Reading a nanobody's interface with an AraC family regulator

The starting design is a 121-residue nanobody that sits against an AraC family transcriptional regulator from Bacillales, touching it mainly through CDR2, with help from CDR1, CDR3 and the framework. Nothing here comes from experiment: both the structures and the effects on binding are computed.

The target, which may be a single domain of the regulator: MAIQYKLEQLNHVQLIGVLRKYESDDEMQKDIPSFWQKVNNDGVVDDLIELSNQTLSGMLGVILQKEDNHFDYFIGVPCDNSNNNDSHFNTLELSAHKYVVIDAKGKVPEAIKSIMPKIYQELLPQAKFKTIRAPMFEHYLPGNTQSNDYITEIWIPIEVQTKD

The starting nanobody: QVQLQESGGGLVQPGGSLRLSCAASGFTLEDYNTYWVRQAPEKGLEWVSTISLIAGSPYYADSVKGRFTVSRDNAKNTLYLQMNSLKPEDAAQYYCAKDNDNEDEKGFGYRGQGTQVTVSS

Backbone model:
């Protein structure tokens, strides 16, 4: 029952990828599968992997909360600098943060859907760290997302709680 | 100084609706993950929902998904639980809670006194 997690530090990193804008969380959540399907079907994943500096292997799905309950969703990879001037891609800066990292083992998206409520039910209420308002992301490791052994990492930004 | 005050409970028929409120003082709700939990007589504390300060929330227990909606009014520093299509199984004392600042062991440790929801045939 206890959720296993690790704590990681990720320094500032630039990502390169593609972005969609949404007017609400509900709109974004409904569209995310379609967005991934298009990215996979158009060969964008292969192009992005070639640009990756491998700070994190595989692909990132990043949720960005904007003003007025608007959201952006960004699919990308870490890169060394923005001088890769492919006009078809966007860049995104992630500031340095600490993260709690949880493995979602199993087929995508079922493994993620199963673990997320448990993180908020079981892990975060008892944790010595506080989540902060910064982008969270899914880290899709290389591998077969339809395997029962597949691992997606859930990265939630945190700060270590100071003394009472 | 940190306080959570639940209200809005009452008696309702099966299929009815209630809206619970949780007024917070001494802290800003939007800076914390916040929770609704419930406890039926002679049962343990059951998680109902979380509203996260990060997108992808809210999250719901399977038993309430599609019937309950959590929301937050930041100007009033108040958390809400809209409960529709109530069932006898939903009868419980309902509490709101915030992230536990205490390093000690009790999940959902900081919560209010609760408000009673009764569903009668």
């Amino acid at each position: 029952m206890a959720i296993q997690y690790k704590l990681e530090q990720l320094n500032h990193v630039q990502l390169i990828g593609v972005l969609r804008k949404y007017e609400s969380d509900d709109e974004m959540q409904k569209d995310i599968p379609s967005f991934w399907q298009k990215v996979n079907n158009d060969g964008v994943v292969d192009d992005l992997i070639e640009l990756s500096n491998q700070t994190l292997s595989g692909m990132l799905g990043v949720i960005l909360q904007k003003e007025d309950n608007h959201f952006d969703y960004f699919i990308g990879v870490p890169c060394d600098n923005s001088n890769n001037n492919d006009s078809h891609f966007n860049t995104l800066e992630l500031s340095a943060h600490k993260y709690v990292v949880i493995d979602a083992k199993g087929k995508v998206p079922e493994a993620i859907k199963s673990i997320m409520p448990k993180i908020y039910q079981e892990l975060l209420p008892q944790a010595k760290f506080k989540t902060i308002r910064a982008p969270m992301f899914e880290h899709y490791l290389p591998g077969n997302t339809q395997s029962n052994d597949y691992i997606t990492e859930i990265w939630i930004p945190i700060e270590v709680q100071t003394k009472d | 100084q940190v306080q959570l005050q639940e209200s809005g409970g009452g008696l309702v028929q099966p299929g009815g609706s209630l809206r619970l409120s949780c007024a917070a003082s001494g802290f800003t709700l939007e800076d914390y993950n916040t929770y609704w939990v419930r406890q039926a007589p002679e049962k343990g504390l059951e998680w109902v929902s979380t509203i996260s300060l990060i997108a992808g929330s809210p999250y719901y227990a399977d038993s309430v998904k599609g019937r309950f909606t959590v929301s937050r009014d930041n100007a009033k520093n108040t958390l809400y639980l809209q409960m529709n299509s109530l069932k006898p199984e939903d009868a419980a004392q309902y509490y709101c809670a915030k992230d536990n600042d205490n390093e000690d062991e009790k999940g959902f440790g900081y919560r209010g006194q609760g408000t009673q929801v009764t569903v009668s045939s």

Residues are numbered sequentially along each chain, not by an antibody scheme. The binder's N33, T50, S52 and Y59 gather around Y120, on a target helix, while its Y35 and F108 rest against target P125 and its framework W47 meets target Q121. In CDR2, L53 lies along target T131, I132 and R133, I54 touches target M136 and P157, and A55 leans on target F71. Each mutant is made from the best design so far, the incumbent, and judged against it.

Would N33F/F108N count as an affinity-maturing change? No, it is predicted to erode affinity. In the incumbent, N33 of CDR1 lies against target Y120 and hydrogen-bonds to target T131, while F108 of CDR3 covers target P125. The mutant has no reliable modelled placement. Phenylalanine cannot supply that hydrogen bond, and asparagine offers proline little nonpolar surface, so either replacement could be responsible.

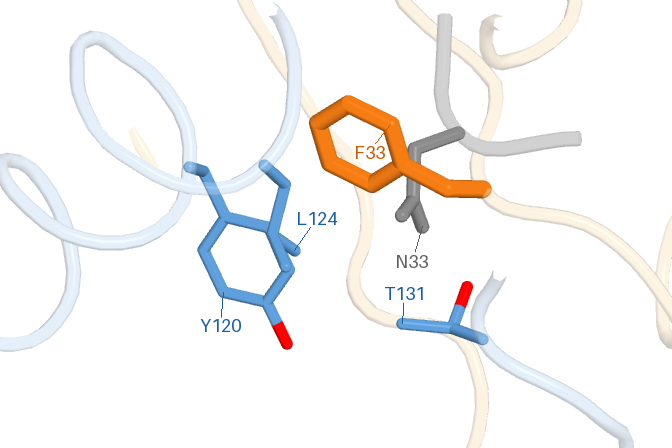
N33F is shown with the old side chain in gray, the new one in orange, and target Y120, L124 and T131 in blue. Here and below, any dashes link polar atoms that lie close in one sampled model; some don't hold up in repeat predictions, and the text doesn't count them.

Would you keep the N33D/Y35A mutant or drop it? Drop it; predicted binding suffers. Aspartate has roughly the shape of N33 but brings a negative charge and no side-chain hydrogen-bond donor to target T131. Alanine removes the CDR1 ring that meets target P125. How the mutant sits is uncertain, and the two effects cannot be separated.

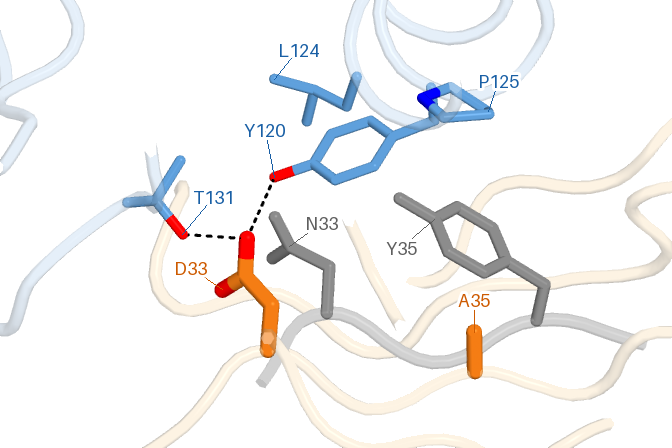
N33D/Y35A is shown beside target Y120, L124, P125 and T131.

Would D31W strengthen the binder's grip on the target? No, the modelled grip weakens. D31, in CDR1, has no consistent partner in the starting design, and the mutant settles into no dependable arrangement, so the contacts do not explain the loss. Possibly a small acid suits the nearby basic target residues K130 and R133 better than a bulky ring does.

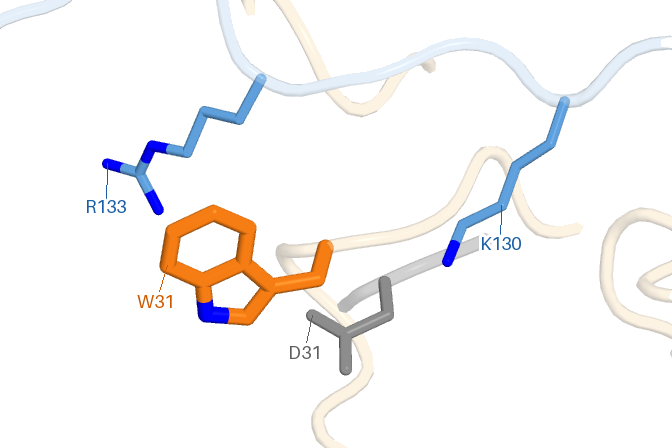
D31W is shown near target K130 and R133.

Would F108N on its own mature affinity? No, computed affinity falls. The incumbent's phenylalanine lies against target P125, and with asparagine there the binder cannot be placed with confidence. Aromatic faces pair well with proline rings, and a short polar amide is probably a poor substitute.

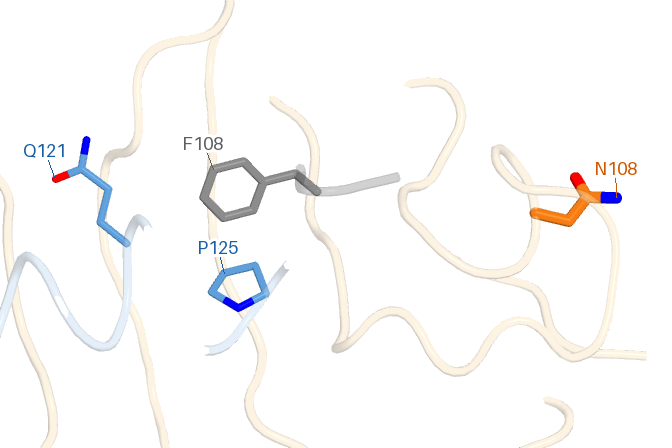
F108N, laid onto the incumbent's pose, is shown with target Q121 and P125.

Is F108H a mutant to keep or to drop? Drop it; binding is expected to suffer. Histidine still offers target P125 a ring, but a smaller and more polar one, and again no trustworthy complex emerges. Together with F108N, this suggests that the position needs hydrophobic surface and that a ring alone is not enough.

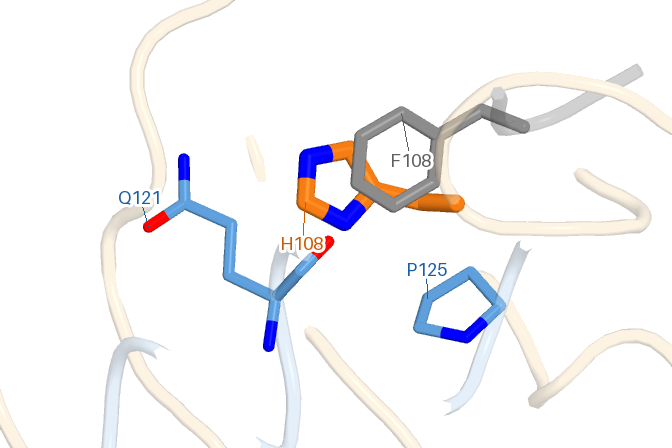
F108H is shown beside target Q121 and P125.

Would S57T/N100G tighten the grip? Yes, predicted binding strengthens greatly, and this mutant becomes the incumbent. In CDR2, S57 only grazes target D25, whereas T57 hydrogen-bonds to it. In CDR3, position 100 merely brushes target Q161 both before and after.

The interface also shifts elsewhere. Binder D101 gains a salt bridge to target K130, binder G107 forms a backbone-to-backbone hydrogen bond with target P125, and binder T50 bonds to the backbone of target Y120, although binder S52 loses its hydrogen bond to that tyrosine. Threonine's branching may steady its hydroxyl, and glycine may let CDR3 bend toward the target, but neither replacement is tested alone.

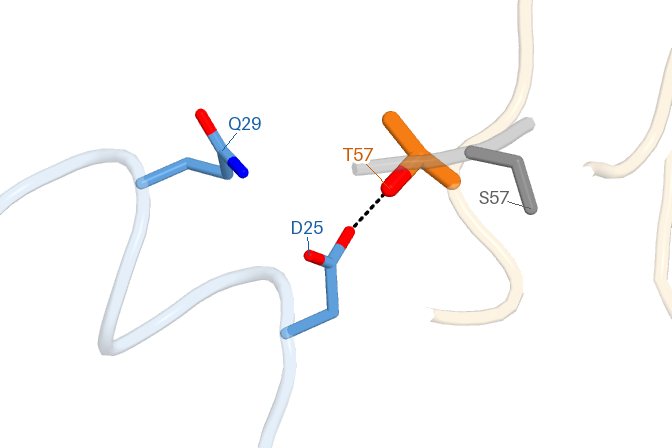
S57T is shown with target D25 and Q29.

Would Y59L be an affinity-maturing replacement? No, it sharply erodes predicted affinity. Y59 of CDR2 spreads across M116, P117 and Y120 on the target helix, and the leucine mutant finds no convincing way to sit. Leucine is hydrophobic too, so the likely requirement is the reach and flat face of the ring, perhaps along with its hydroxyl.

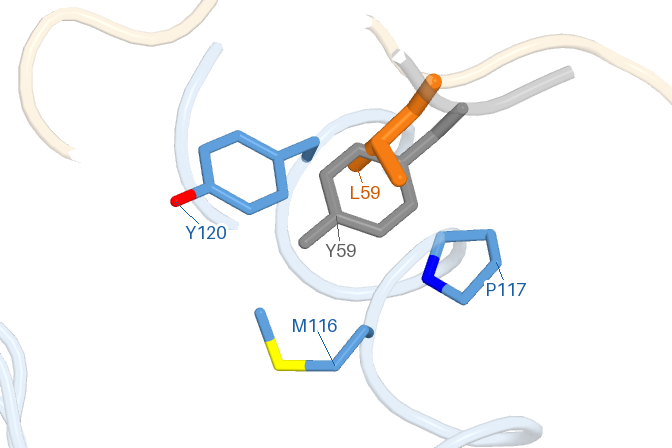
Y59L is shown against target M116, P117 and Y120.

Would you keep D31E/L53S? No, drop it; modelled binding suffers. In this incumbent, D31 forms a salt bridge with target R133, which the longer E31 hardly touches. Where L53 fits snugly against target T131, I132 and R133, serine makes only glancing contact, and the backbone hydrogen bond between binder E30 and target R133 also goes. Both replacements loosen the same patch, so either or both may account for the loss.

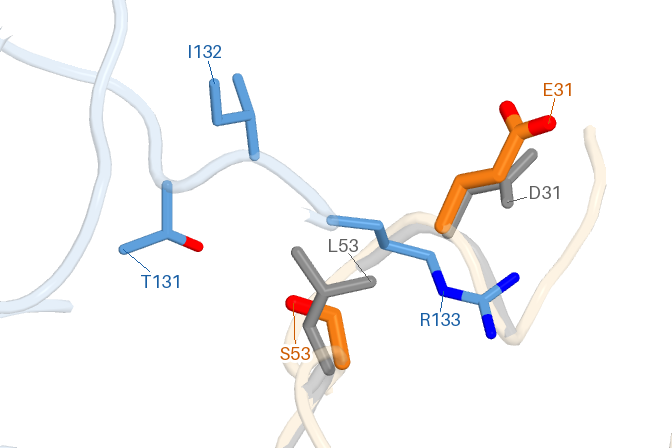
D31E/L53S is shown with target T131, I132 and R133.

Would S52A strengthen the binder's hold? Yes, binding is predicted to strengthen, and the replacement is carried forward. Serine and alanine both rest against target Y120 from this CDR2 position. The serine no longer hydrogen-bonds to that ring in the incumbent, so alanine plausibly keeps the useful packing while avoiding the cost of burying a hydroxyl.

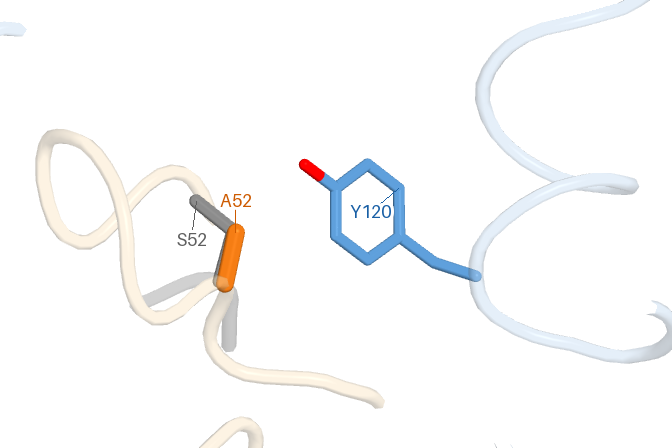
S52A is shown next to target Y120.

Does Y59Q mature affinity? No, computed affinity drops steeply. Glutamine still meets target Y120 but gives up the tyrosine's contacts with target M116 and P117. Binder N33 also stops pressing on Y120, and binder T50 loses its hydrogen bond there. New contacts, from binder I54 to target I156 and from binder T57 to target D25 through a backbone hydrogen bond, do not compensate. The ring seems to help seat its neighbours as well as itself.

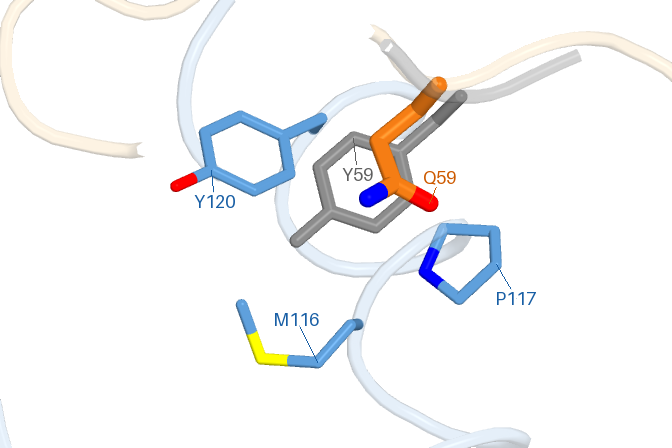
Y59Q is shown against target M116, P117 and Y120.

Should N33S/Y59L be kept or dropped? Drop it; predicted binding suffers badly. Both original residues touch target Y120, and without them the binder's position is unresolved. Serine may be too short to reach target T131 as asparagine does, but Y59L alone is already very costly in an earlier incumbent, so this says little about N33S.

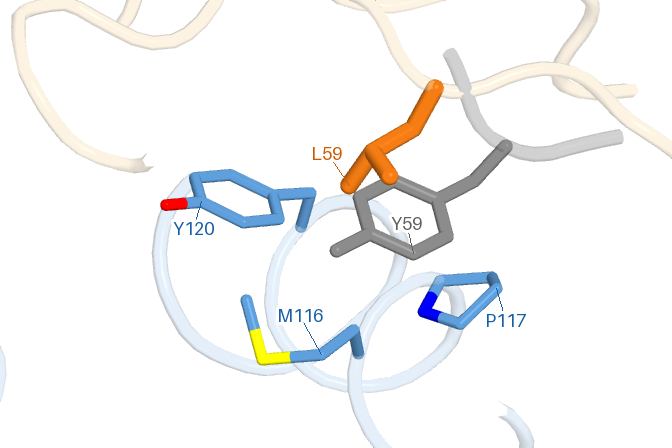
The Y59L replacement of this pair is shown with target M116, P117 and Y120.

Would L53T improve the grip? No, the modelled grip becomes much weaker. Threonine stays against target R133 but loses leucine's packing with target T131 and I132, and a new salt bridge from binder E103 to target K128 does not rescue it. This single replacement suggests that position 53 needs a nonpolar side chain long enough to span that stretch, which fits the looser contacts of serine too.

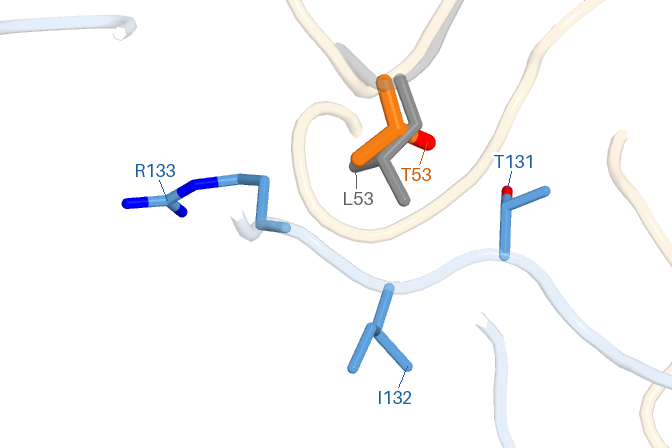
L53T is shown beside target T131, I132 and R133.

Would N33I/F108L qualify as affinity maturation? No, it is expected to erode affinity severely. Isoleucine cannot reproduce the hydrogen bond from binder N33 to target T131, and leucine takes away the aromatic face at target P125. With no dependable structure for the mutant, the loss cannot be assigned to either, but simply being hydrophobic at both positions appears insufficient.

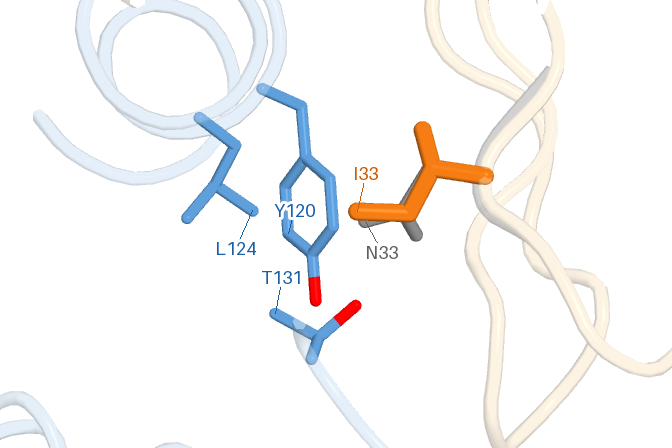
N33I, laid onto the incumbent's pose, is shown with target Y120, L124 and T131.

Would you keep the Y35N mutant or drop it? Keep it; predicted binding improves, making it the incumbent. The tyrosine lies against target P125, whereas asparagine only skims target Y120, and binder T50 loses its hydrogen bond to the Y120 backbone. These contacts do not explain the gain. A smaller side chain might relieve crowding, but that is conjecture. The useful lesson is that a residue touching the target is not necessarily the best choice for its position.

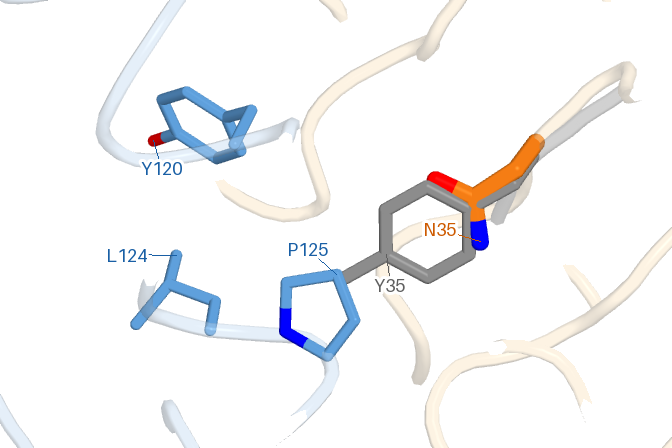
Y35N is shown near target Y120, L124 and P125.

Would D31E/A55S give a firmer grip? No, the computed grip weakens greatly. Glutamate again trades the salt bridge with target R133 for marginal contact. A55 sits against target F71 and makes a backbone hydrogen bond with target Q65, while serine only brushes these and target D25 and I63. A hydroxyl may be unwelcome against the phenyl ring, though neither replacement is isolated.

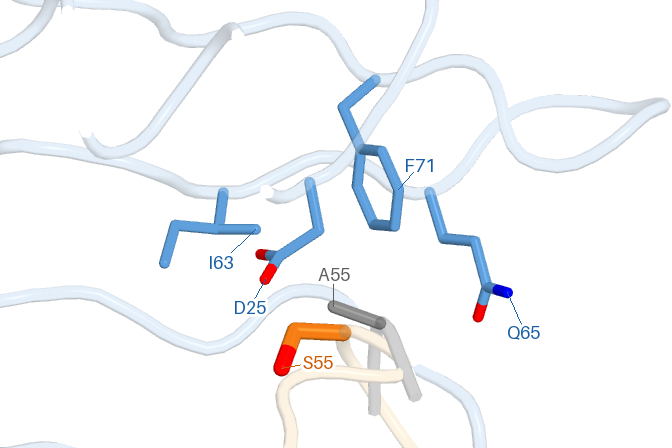
A55S is shown among target D25, I63, Q65 and F71.

Is Y59F an affinity-maturing change? No, predicted affinity declines. Phenylalanine covers target M116, P117 and Y120 just as tyrosine does, so the contacts leave the loss unexplained. It is milder than the losses with leucine or glutamine, suggesting that the ring does much of the work and the hydroxyl adds something, perhaps by suiting a water-exposed edge.

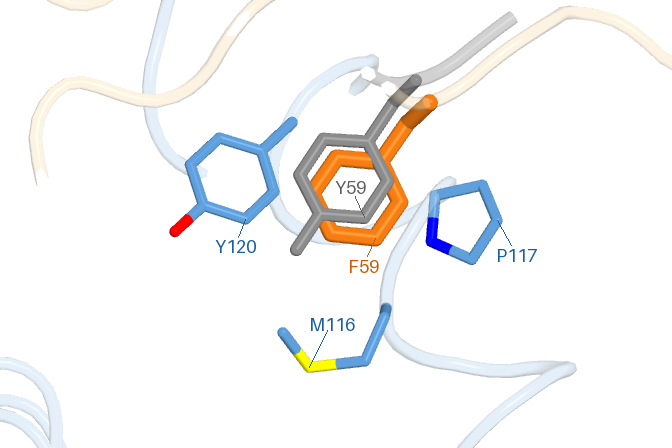
Y59F is shown against target M116, P117 and Y120.

The best design overall carries Y35N/S52A/S57T/N100G. It is predicted to bind far better than the start, and its interface is modelled with confidence.

Its sequence: QVQLQESGGGLVQPGGSLRLSCAASGFTLEDYNTNWVRQAPEKGLEWVSTIALIAGTPYYADSVKGRFTVSRDNAKNTLYLQMNSLKPEDAAQYYCAKDGDNEDEKGFGYRGQGTQVTVSS

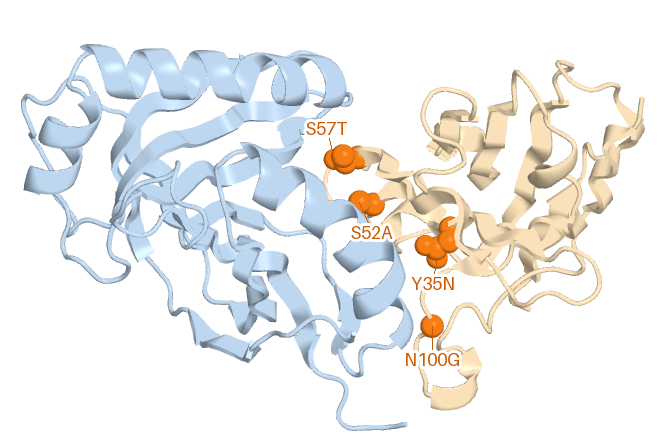
The whole final complex is shown with the target in pale blue, the binder in pale orange and the side chains that differ from the start as orange spheres.

The predictions favor a binder that surrounds target Y120 and extends along the nearby T131 to R133 stretch. At the helix, they prefer tyrosine at binder position 59 and a small nonpolar alanine at 52, with asparagine ahead of tyrosine at 35. Binder N33 links target Y120 to T131 and seems worth retaining, although it is only ever replaced alongside another residue. Further along, leucine is preferred at binder position 53, while binder E30 and D31 form salt bridges with target R133. Binder I54 and A55 supply nonpolar contact with target M136, P157 and F71.

In CDR3, the predictions favor phenylalanine at 108 against target P125. They also favor binder G100 together with T57 of CDR2, a pairing that comes with a hydrogen bond to target D25 and a salt bridge from binder D101 to target K130. They disfavor losing the ring or its hydroxyl at binder position 59, smaller polar side chains at 53 or 108, and tryptophan at 31. Even conservative-looking combinations such as D31E/A55S call for caution, since the modelled interface appears to depend on side-chain length and shape as well as charge.